# Fitting a minibinder to cytochrome b-c1 complex subunit 6

This site asks one protein surface to suit several kinds of chemistry. An acidic N-terminal tail lies beside helices that mix exposed hydrophobic side chains with charges of both signs. Covering a hydrophobic group is usually favorable, but covering a charge takes away its water, so a binder must offer something in return.

The target is cytochrome b-c1 complex subunit 6, part of the mitochondrial respiratory chain. The binder is a 94-residue miniprotein that meets it with a sheet and several loops. All structures and binding effects here are computed, and only experiments could confirm them.

Target sequence: MDDDPVDTKPTIEEACKPGCSQRWADYEACIKRVAASGDEEAHCTGQYLDFWKCVDVCAAKKIFAPLK

Starting binder: GKYKLIGIYKAKSDKKKSSIIGMLMLESDKILVSVTILKSKKNKYYLKINTRYDPIIGKSPETVIEKVPDELNLSYDEIFDYAIDVAKKKLGLN

Predicted complex (target, then binder):
């Protein structure tokens, strides 16, 4: 019970999302383009992962800066 | 294995208000794995593993917490190597 580590990253992730909002908008725009194209092989993987990498990098900078 | 290490982040020993002592991120193909390394008040190590998949495969993100076995008696740097190995398994790299 008292061995329940405190993970503050989820709260920091939410704080980081506004600064990454353009990447999410790019993902949503890609989704609309793919849906309209009818191309069954088209996808938005790059945009999706770009958003989450942006959030994770932001969170890490808030948690670990400066690092040695 | 084929993966890309996006980042490794390490905490100074004096970060006592949070259990987070490190983070790392690995990417392979259409999967992103983020590992948060936690040290509890009882000096036990946990890995909080978040796996995000390519939306084309329809999988929701997964979060798993795994305890690092005490008997391994890993040093600070060895914990990061252990966490990389765990993340590689989530990427399907053995």
């Amino acid at each position: 019970m008292d061995d329940d580590p405190v993970d503050t990253k989820p709260t920091i992730e939410e704080a980081c999302k506004p600064g990454c909002s353009q990447r999410w908008a790019d993902y949503e725009a890609c989704i609309k383009r793919v849906a309209a194209s009818g191309d069954e092989e088209a996808h938005c993987t790059g945009q999706y992962l770009d958003f989450w990498k942006c959030v994770d990098v932001c969170a890490a900078k808030k948690i670990f800066a400066p690092l040695k | 294995g084929k993966y890309k290490l996006i980042g490794i982040y390490k905490a100074k020993s004096d970060k006592k208000k949070s259990s987070i002592i490190g983070m790392l991120m690995l990417e392979s193909d259409k999967i992103l794995v983020s590992v948060t390394i936690l040290k509890s008040k009882k000096n036990k190590y946990y890995l909080k593993i978040n796996t995000r998949y390519d939306p084309i495969i329809g999988k929701s993100p997964e979060t798993v917490i795994e305890k690092v076995p005490d008997e391994l008696n890993l040093s600070y740097d060895e914990i990061f190597d252990y966490a990389i190995d765990v993340a590689k398994k989530k990427l399907g790299l053995n």

Each step applies one or more binder edits to the working design, the best so far, and is judged against it.

## The acidic tail and the hydrophobic patch

Q: Binder Lys42 rests against Asp3 in the target's tail. What does reversing its charge with K42E do?

A: By the model, the design is about as likely to bind, so Lys42 stays. The glutamate still touches Asp3, now with like charges close together, and binder Tyr46 loses its hydrogen bond to that aspartate. This exposed edge appears tolerant.

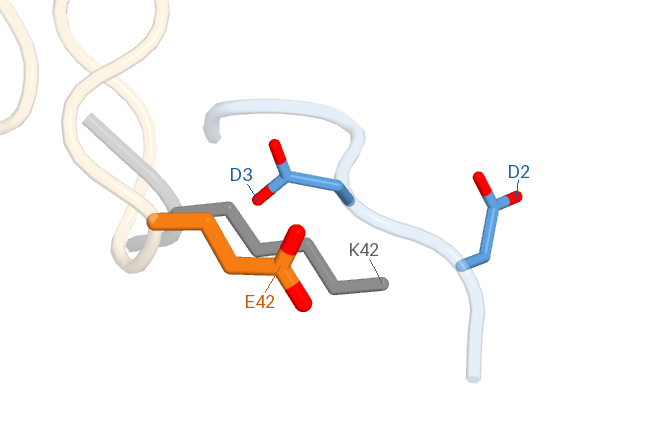
K42E near target Asp2 and Asp3, with the old side chain gray, the new one orange and target residues blue, as in all close-ups. Only one of the repeated predictions is pictured each time, with dashes for its possible hydrogen bonds; some don't hold up in repeat predictions, and the text doesn't count them.

Q: Binder Lys12 grazes target Pro66, Ile20 lies against target Lys9, Ile63 and Phe64, and Met25 meets target Asp56. How do K12R, I20V and M25K fare together?

A: The modelled design is less likely to bind, and the edits are dropped. Arg12 has no lasting contact, and Val20 keeps only Ile63. Lys25 forms a salt bridge with Asp56 but sits near the positive Lys9. Lost hydrophobic cover or repulsion could be responsible.

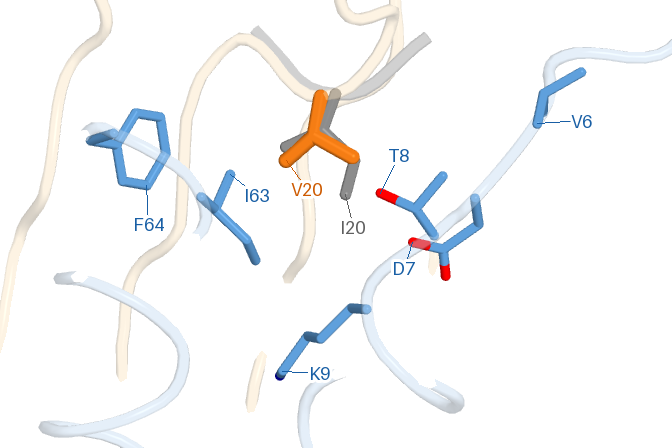
I20V with target Lys9, Ile63 and Phe64.

Q: Binder Ser19 touches target Pro5 and Val6 and hydrogen-bonds to the Val6 backbone. What follows from S19Q?

A: The predicted chance of binding hardly moves, and serine is retained. Gln19 makes no persistent contact, which suggests that this attachment to the tail is dispensable.

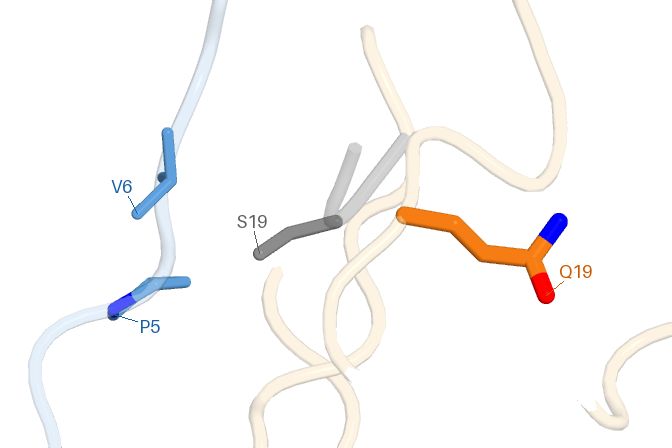
S19Q beside target Pro5 and Val6.

Q: Binder Tyr9 covers target Ala60 and Phe64. What happens when Y9F removes its hydroxyl?

A: The model finds binding about equally likely, so the edit is not adopted. Phenylalanine covers the same residues, so the ring probably does the work.

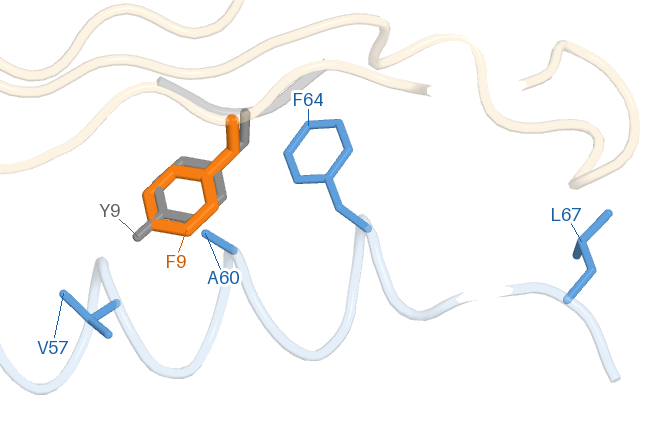
Y9F with target Val57, Ala60, Phe64 and Leu67.

## The loop after strand 4 and the helical face

Q: Binder Asp54 touches and hydrogen-bonds to target Thr45. How does D54T compare?

A: It is neither more nor less likely to bind, by the model, and Asp54 remains. Threonine preserves both interactions, so a small polar group seems sufficient, charged or not.

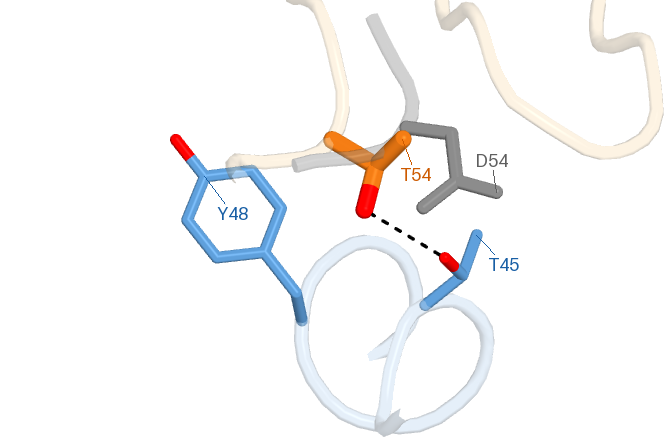
D54T next to target Thr45 and Tyr48.

Q: Next door, binder Tyr53 only brushes target Tyr48. What comes of Y53K?

A: This design is more likely to bind, by the model, and Y53K joins the working design. The lysine itself just skims target Tyr48 and Leu49. However, binder Asp54 gains a hydrogen bond to the target's Cys44 backbone, and binder Ser60 gains one to Tyr48. The benefit may be indirect, through how the loop settles.

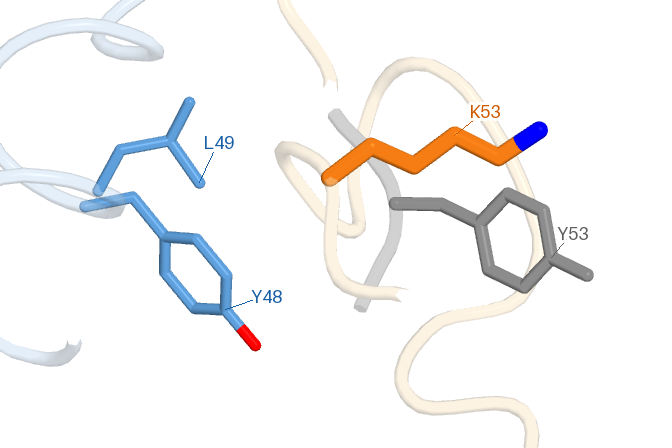
Y53K near target Tyr48 and Leu49.

Q: Binder Ile6 and Glu27 both touch target Lys53, the glutamate through a salt bridge, while Thr36 lightly meets target Asp7 and Lys9. What do I6L, E27D and T36A do together?

A: Binding becomes less likely in the model, and none is kept. Leu6 and Asp27 preserve the Lys53 contacts, and Ala36 still grazes Lys9. Binder Ile20 parts from Lys9 and binder Lys30 from target Thr45. The contacts single out no culprit, though replacing β-branched residues could weaken the strands.

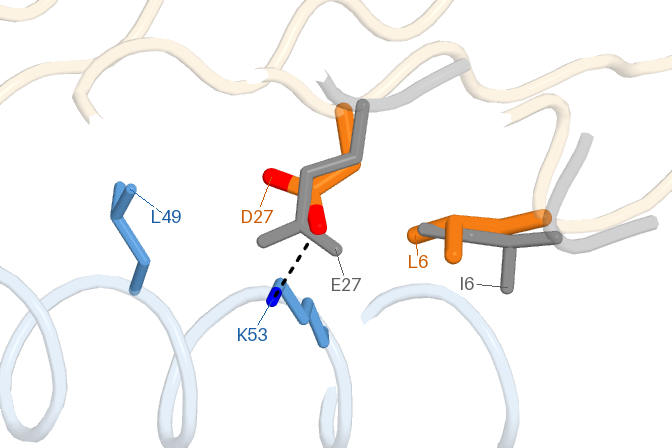
E27D and I6L with target Leu49 and Lys53.

Q: Binder Ile56 has a glancing contact with target Ile31. What is the effect of I56K?

A: The design is predicted to be about as likely to bind, and Ile56 stays. The lysine skims target Val34 and Ala42 instead. Neither side chain engages much, which may explain the indifference.

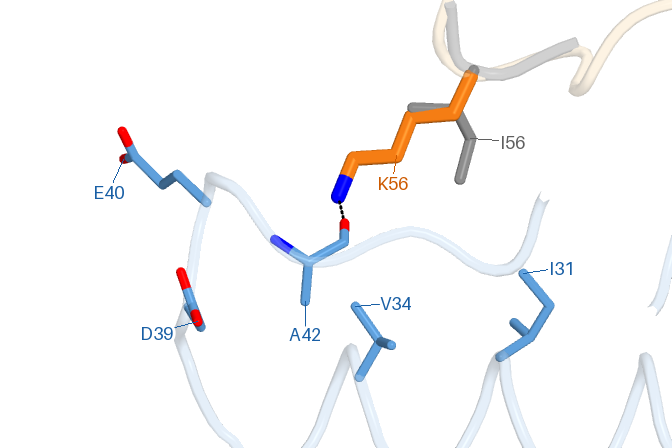
I56K among target Ile31, Val34, Asp39, Glu40 and Ala42.

## Strands 3 and 4 against the tail

Q: Binder Lys30 touches target Thr45, Leu38 lies on target Pro5 and Asp7, and Ser40 hydrogen-bonds to target Asp3. What results from K30N, L38F and S40L?

A: The combination is less likely to bind, by the model, and is set aside. Asn30 keeps Thr45, but Phe38 loses Pro5 and Leu40 has no stable partner. The larger hydrophobic groups may fit the polar tail poorly, though their effects cannot be separated.

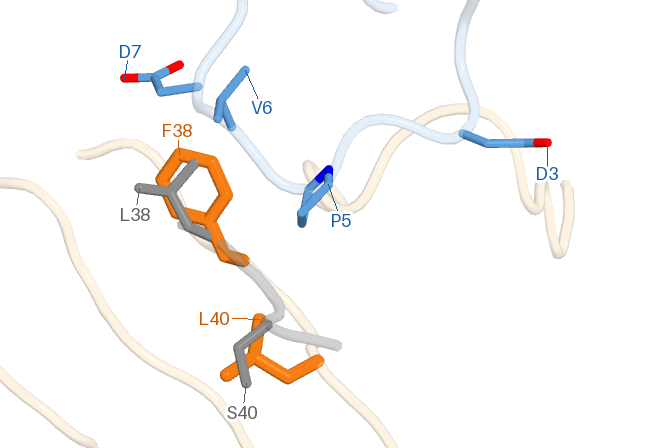
L38F and S40L along target Asp3, Pro5, Val6 and Asp7.

Q: In the working design, binder Lys44 only just reaches target Asp3. What does K44E do?

A: The model rates it less likely to bind, so Lys44 is retained. Glu44 makes no lasting contact, and binder Tyr46 loses its hydrogen bond to Asp3. That bond also disappears with K42E at no clear cost, so it is an incomplete explanation. Longer-range repulsion from the acidic tail may contribute.

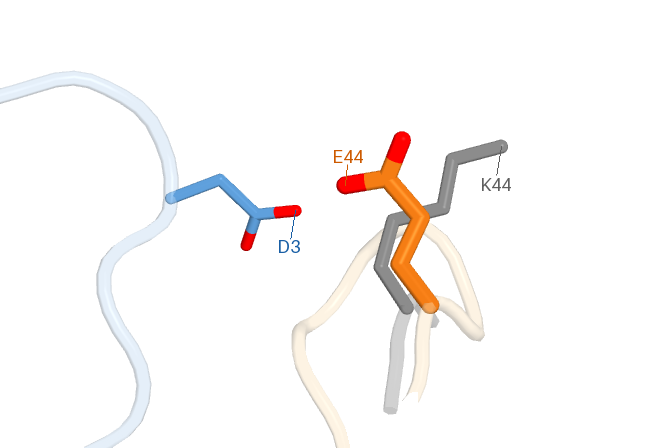
K44E near target Asp3.

Q: S40K puts a positive charge where binder Ser40 hydrogen-bonds to target Asp3. How does it fare?

A: It is less likely to bind, by the model, and serine stays. Lys40 touches Asp3 and target Pro5 and hydrogen-bonds to the Asp3 backbone, but forms no salt bridge. Binder Lys42 and Tyr46 each lose an interaction with Asp3. As with leucine here, a larger side chain may disturb an arrangement that suits serine.

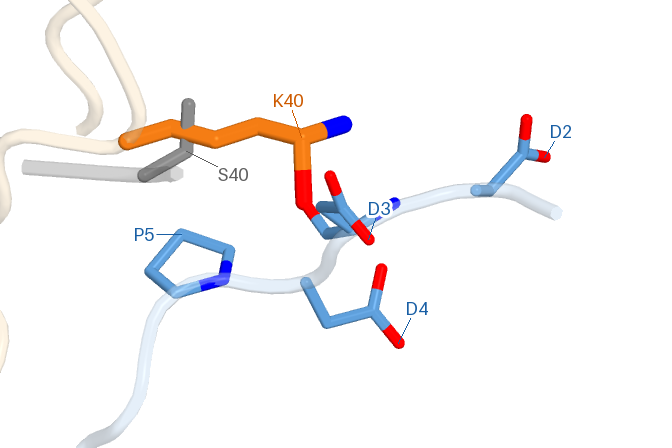
S40K with target Asp2, Asp3, Asp4 and Pro5.

## The middle of the sheet

Q: Binder Arg52 lies against target Trp52. What happens with R52Y?

A: Binding is more likely, by the model, and the edit is carried forward. Tyr52 keeps the tryptophan contact. Binder Pro61 now meets Trp52 too, Ser60 settles against target Tyr48, and Ser34 hydrogen-bonds to target Lys9, although binder Asp54 loses hydrogen bonds to the target backbone. The ring plausibly helps the sheet and loop close around the target's aromatic residues.

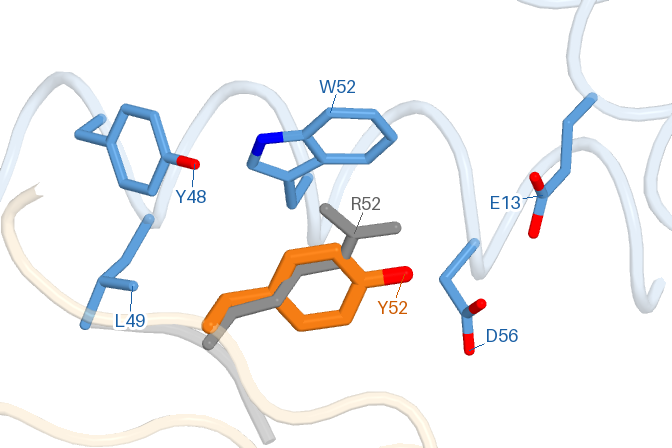
R52Y with target Glu13, Tyr48, Leu49, Trp52 and Asp56.

Q: Binder Met23 touches target Lys9, Ala60 and Phe64, Met25 touches target Lys53 and Asp56, and Tyr52 touches target Trp52. What about M23W, M25R and Y52R together?

A: The modelled likelihood of binding is much the same, and the working design stands. The binder shifts on the target. Trp23 spreads over more of the helix and hydrogen-bonds to Asp56. Arg25 forms salt bridges with target Glu13 and Asp56 while approaching Lys9, and Arg52 moves to target Tyr48. Binder Tyr9 and Ile20 lose Phe64, and Glu27 loses its salt bridge, so gains and losses may cancel.

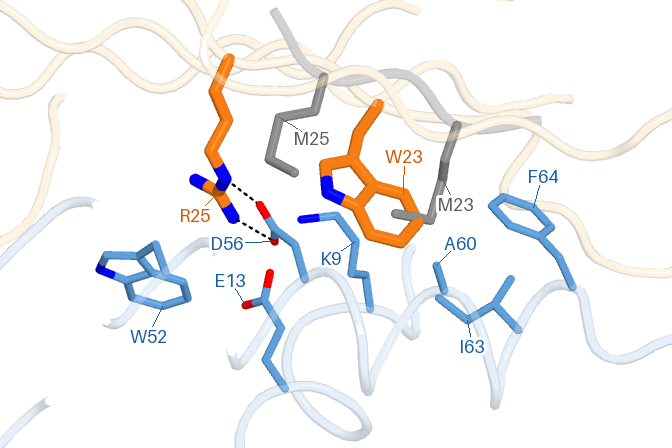
M23W and M25R with target Lys9, Glu13, Trp52, Asp56, Ala60, Ile63 and Phe64.

Q: M25Y alone replaces the binder methionine lying on target Lys53 and Asp56. What is the result?

A: The design is less likely to bind in the model, and the edit is discarded. Tyr25 touches Asp56 and hydrogen-bonds to its backbone, but binder Ser34 loses its own bond to Asp56 and Pro61 leaves target Trp52. The rigid ring may crowd the interface.

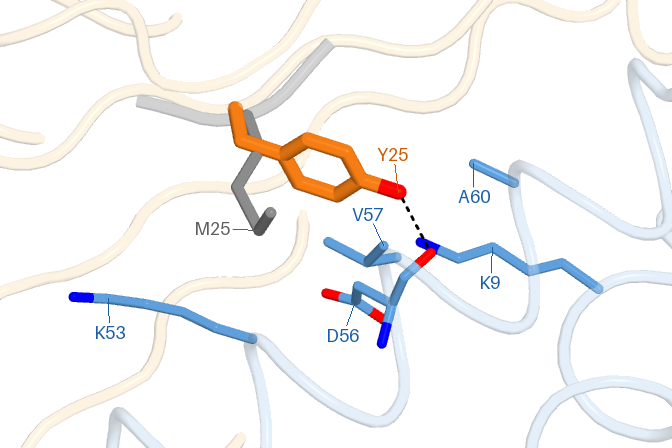
M25Y with target Lys9, Lys53, Asp56, Val57 and Ala60.

Q: Binder Met25 still meets target Lys53 and Asp56, Ser34 hydrogen-bonds to target Lys9 and Asp56, and Lys90 in the binder's helix has no regular target contact. What do M25I, S34T and K90H do?

A: By the model, the design is more likely to bind, and all three enter the working design. Ile25 lies against Asp56 and target Val57. Thr34 gives up the Lys9 bond but both touches and hydrogen-bonds to Asp56, which binder Met23 now also reaches. His90 remains out of contact. The two β-branched residues may steady the strands and tighten the fit, but no edit can be credited alone.

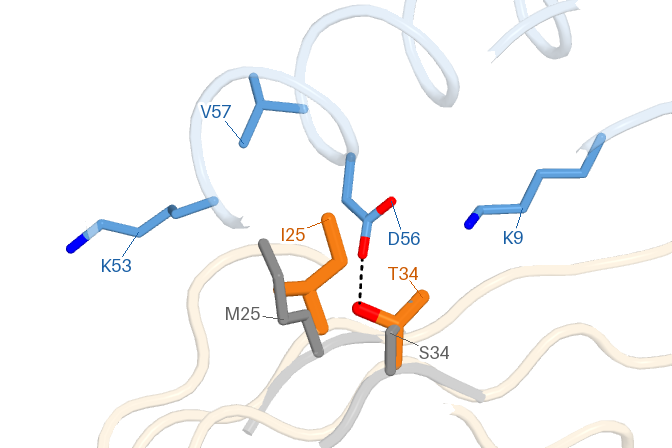
M25I and S34T with target Lys9, Lys53, Asp56 and Val57.

Q: Binder Ile31 sits at the fringe of target Leu49. Does I31V change anything?

A: The model leaves it about as likely to bind, and isoleucine is kept. Valine has the same faint contact, so the missing carbon probably contributes little.

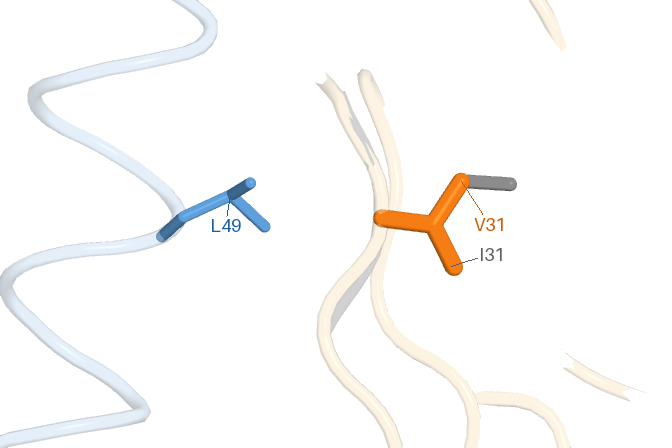
I31V beside target Leu49.

Q: Binder Leu32 rests on target Trp52 and Lys53. How does its isomer do in L32I?

A: Predicted binding is essentially unchanged, and Leu32 stays. Ile32 keeps Lys53 and exchanges Trp52 for target Leu49, apparently an even trade.

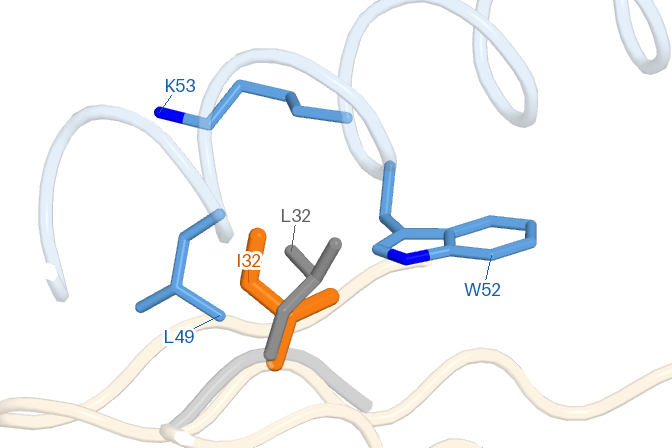
L32I with target Leu49, Trp52 and Lys53.

## What the target wants

The best design carries M25I, S34T, R52Y, Y53K and K90H. By the model, it is far more likely to bind than the starting design, and its interface is predicted with confidence.

Final binder: GKYKLIGIYKAKSDKKKSSIIGMLILESDKILVTVTILKSKKNKYYLKINTYKDPIIGKSPETVIEKVPDELNLSYDEIFDYAIDVAKKHLGLN

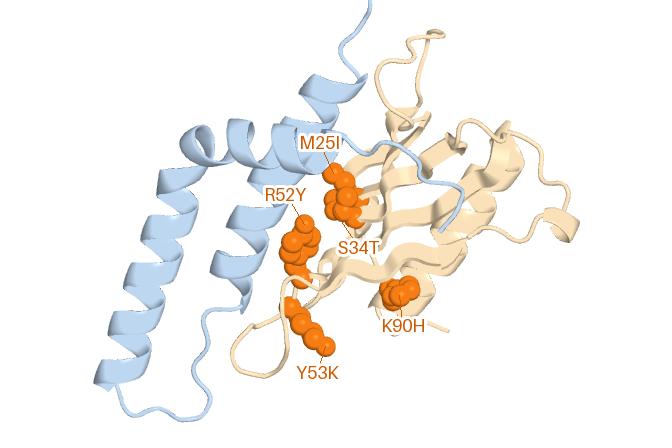
The final complex, with the target pale blue, the binder pale orange and side chains that differ from the start as orange spheres.

The predictions favor hydrophobic cover for the target's Ala60, Ile63 and Phe64 patch, supplied by an aromatic ring at binder position 9 with Ile20 and Met23. Target Trp52 is covered by binder Tyr52, Pro61 and an aliphatic residue at 32. Nearby, the favored loop has lysine at binder position 53, a small polar residue at 54 for target Thr45, and Ser60 for target Tyr48.

Covered charges receive polar partners. Target Asp56 takes hydrogen bonds from binder Thr34 and Tyr52, with the compact Ile25 alongside. Target Lys53 pairs with binder Glu27, and target Asp7 with binder Lys48. Along the tail, the model favors keeping binder Leu38, Ser40, Lys44 and Tyr46.

The predictions argue against tyrosine at binder position 25, a large side chain at 40 and glutamate at 44. Shrinking Ile20 is also suspect, though it is tried only alongside other edits. Added salt bridges do not by themselves signal better predicted binding, since what neighboring residues lose can matter as much as what the new side chain gains.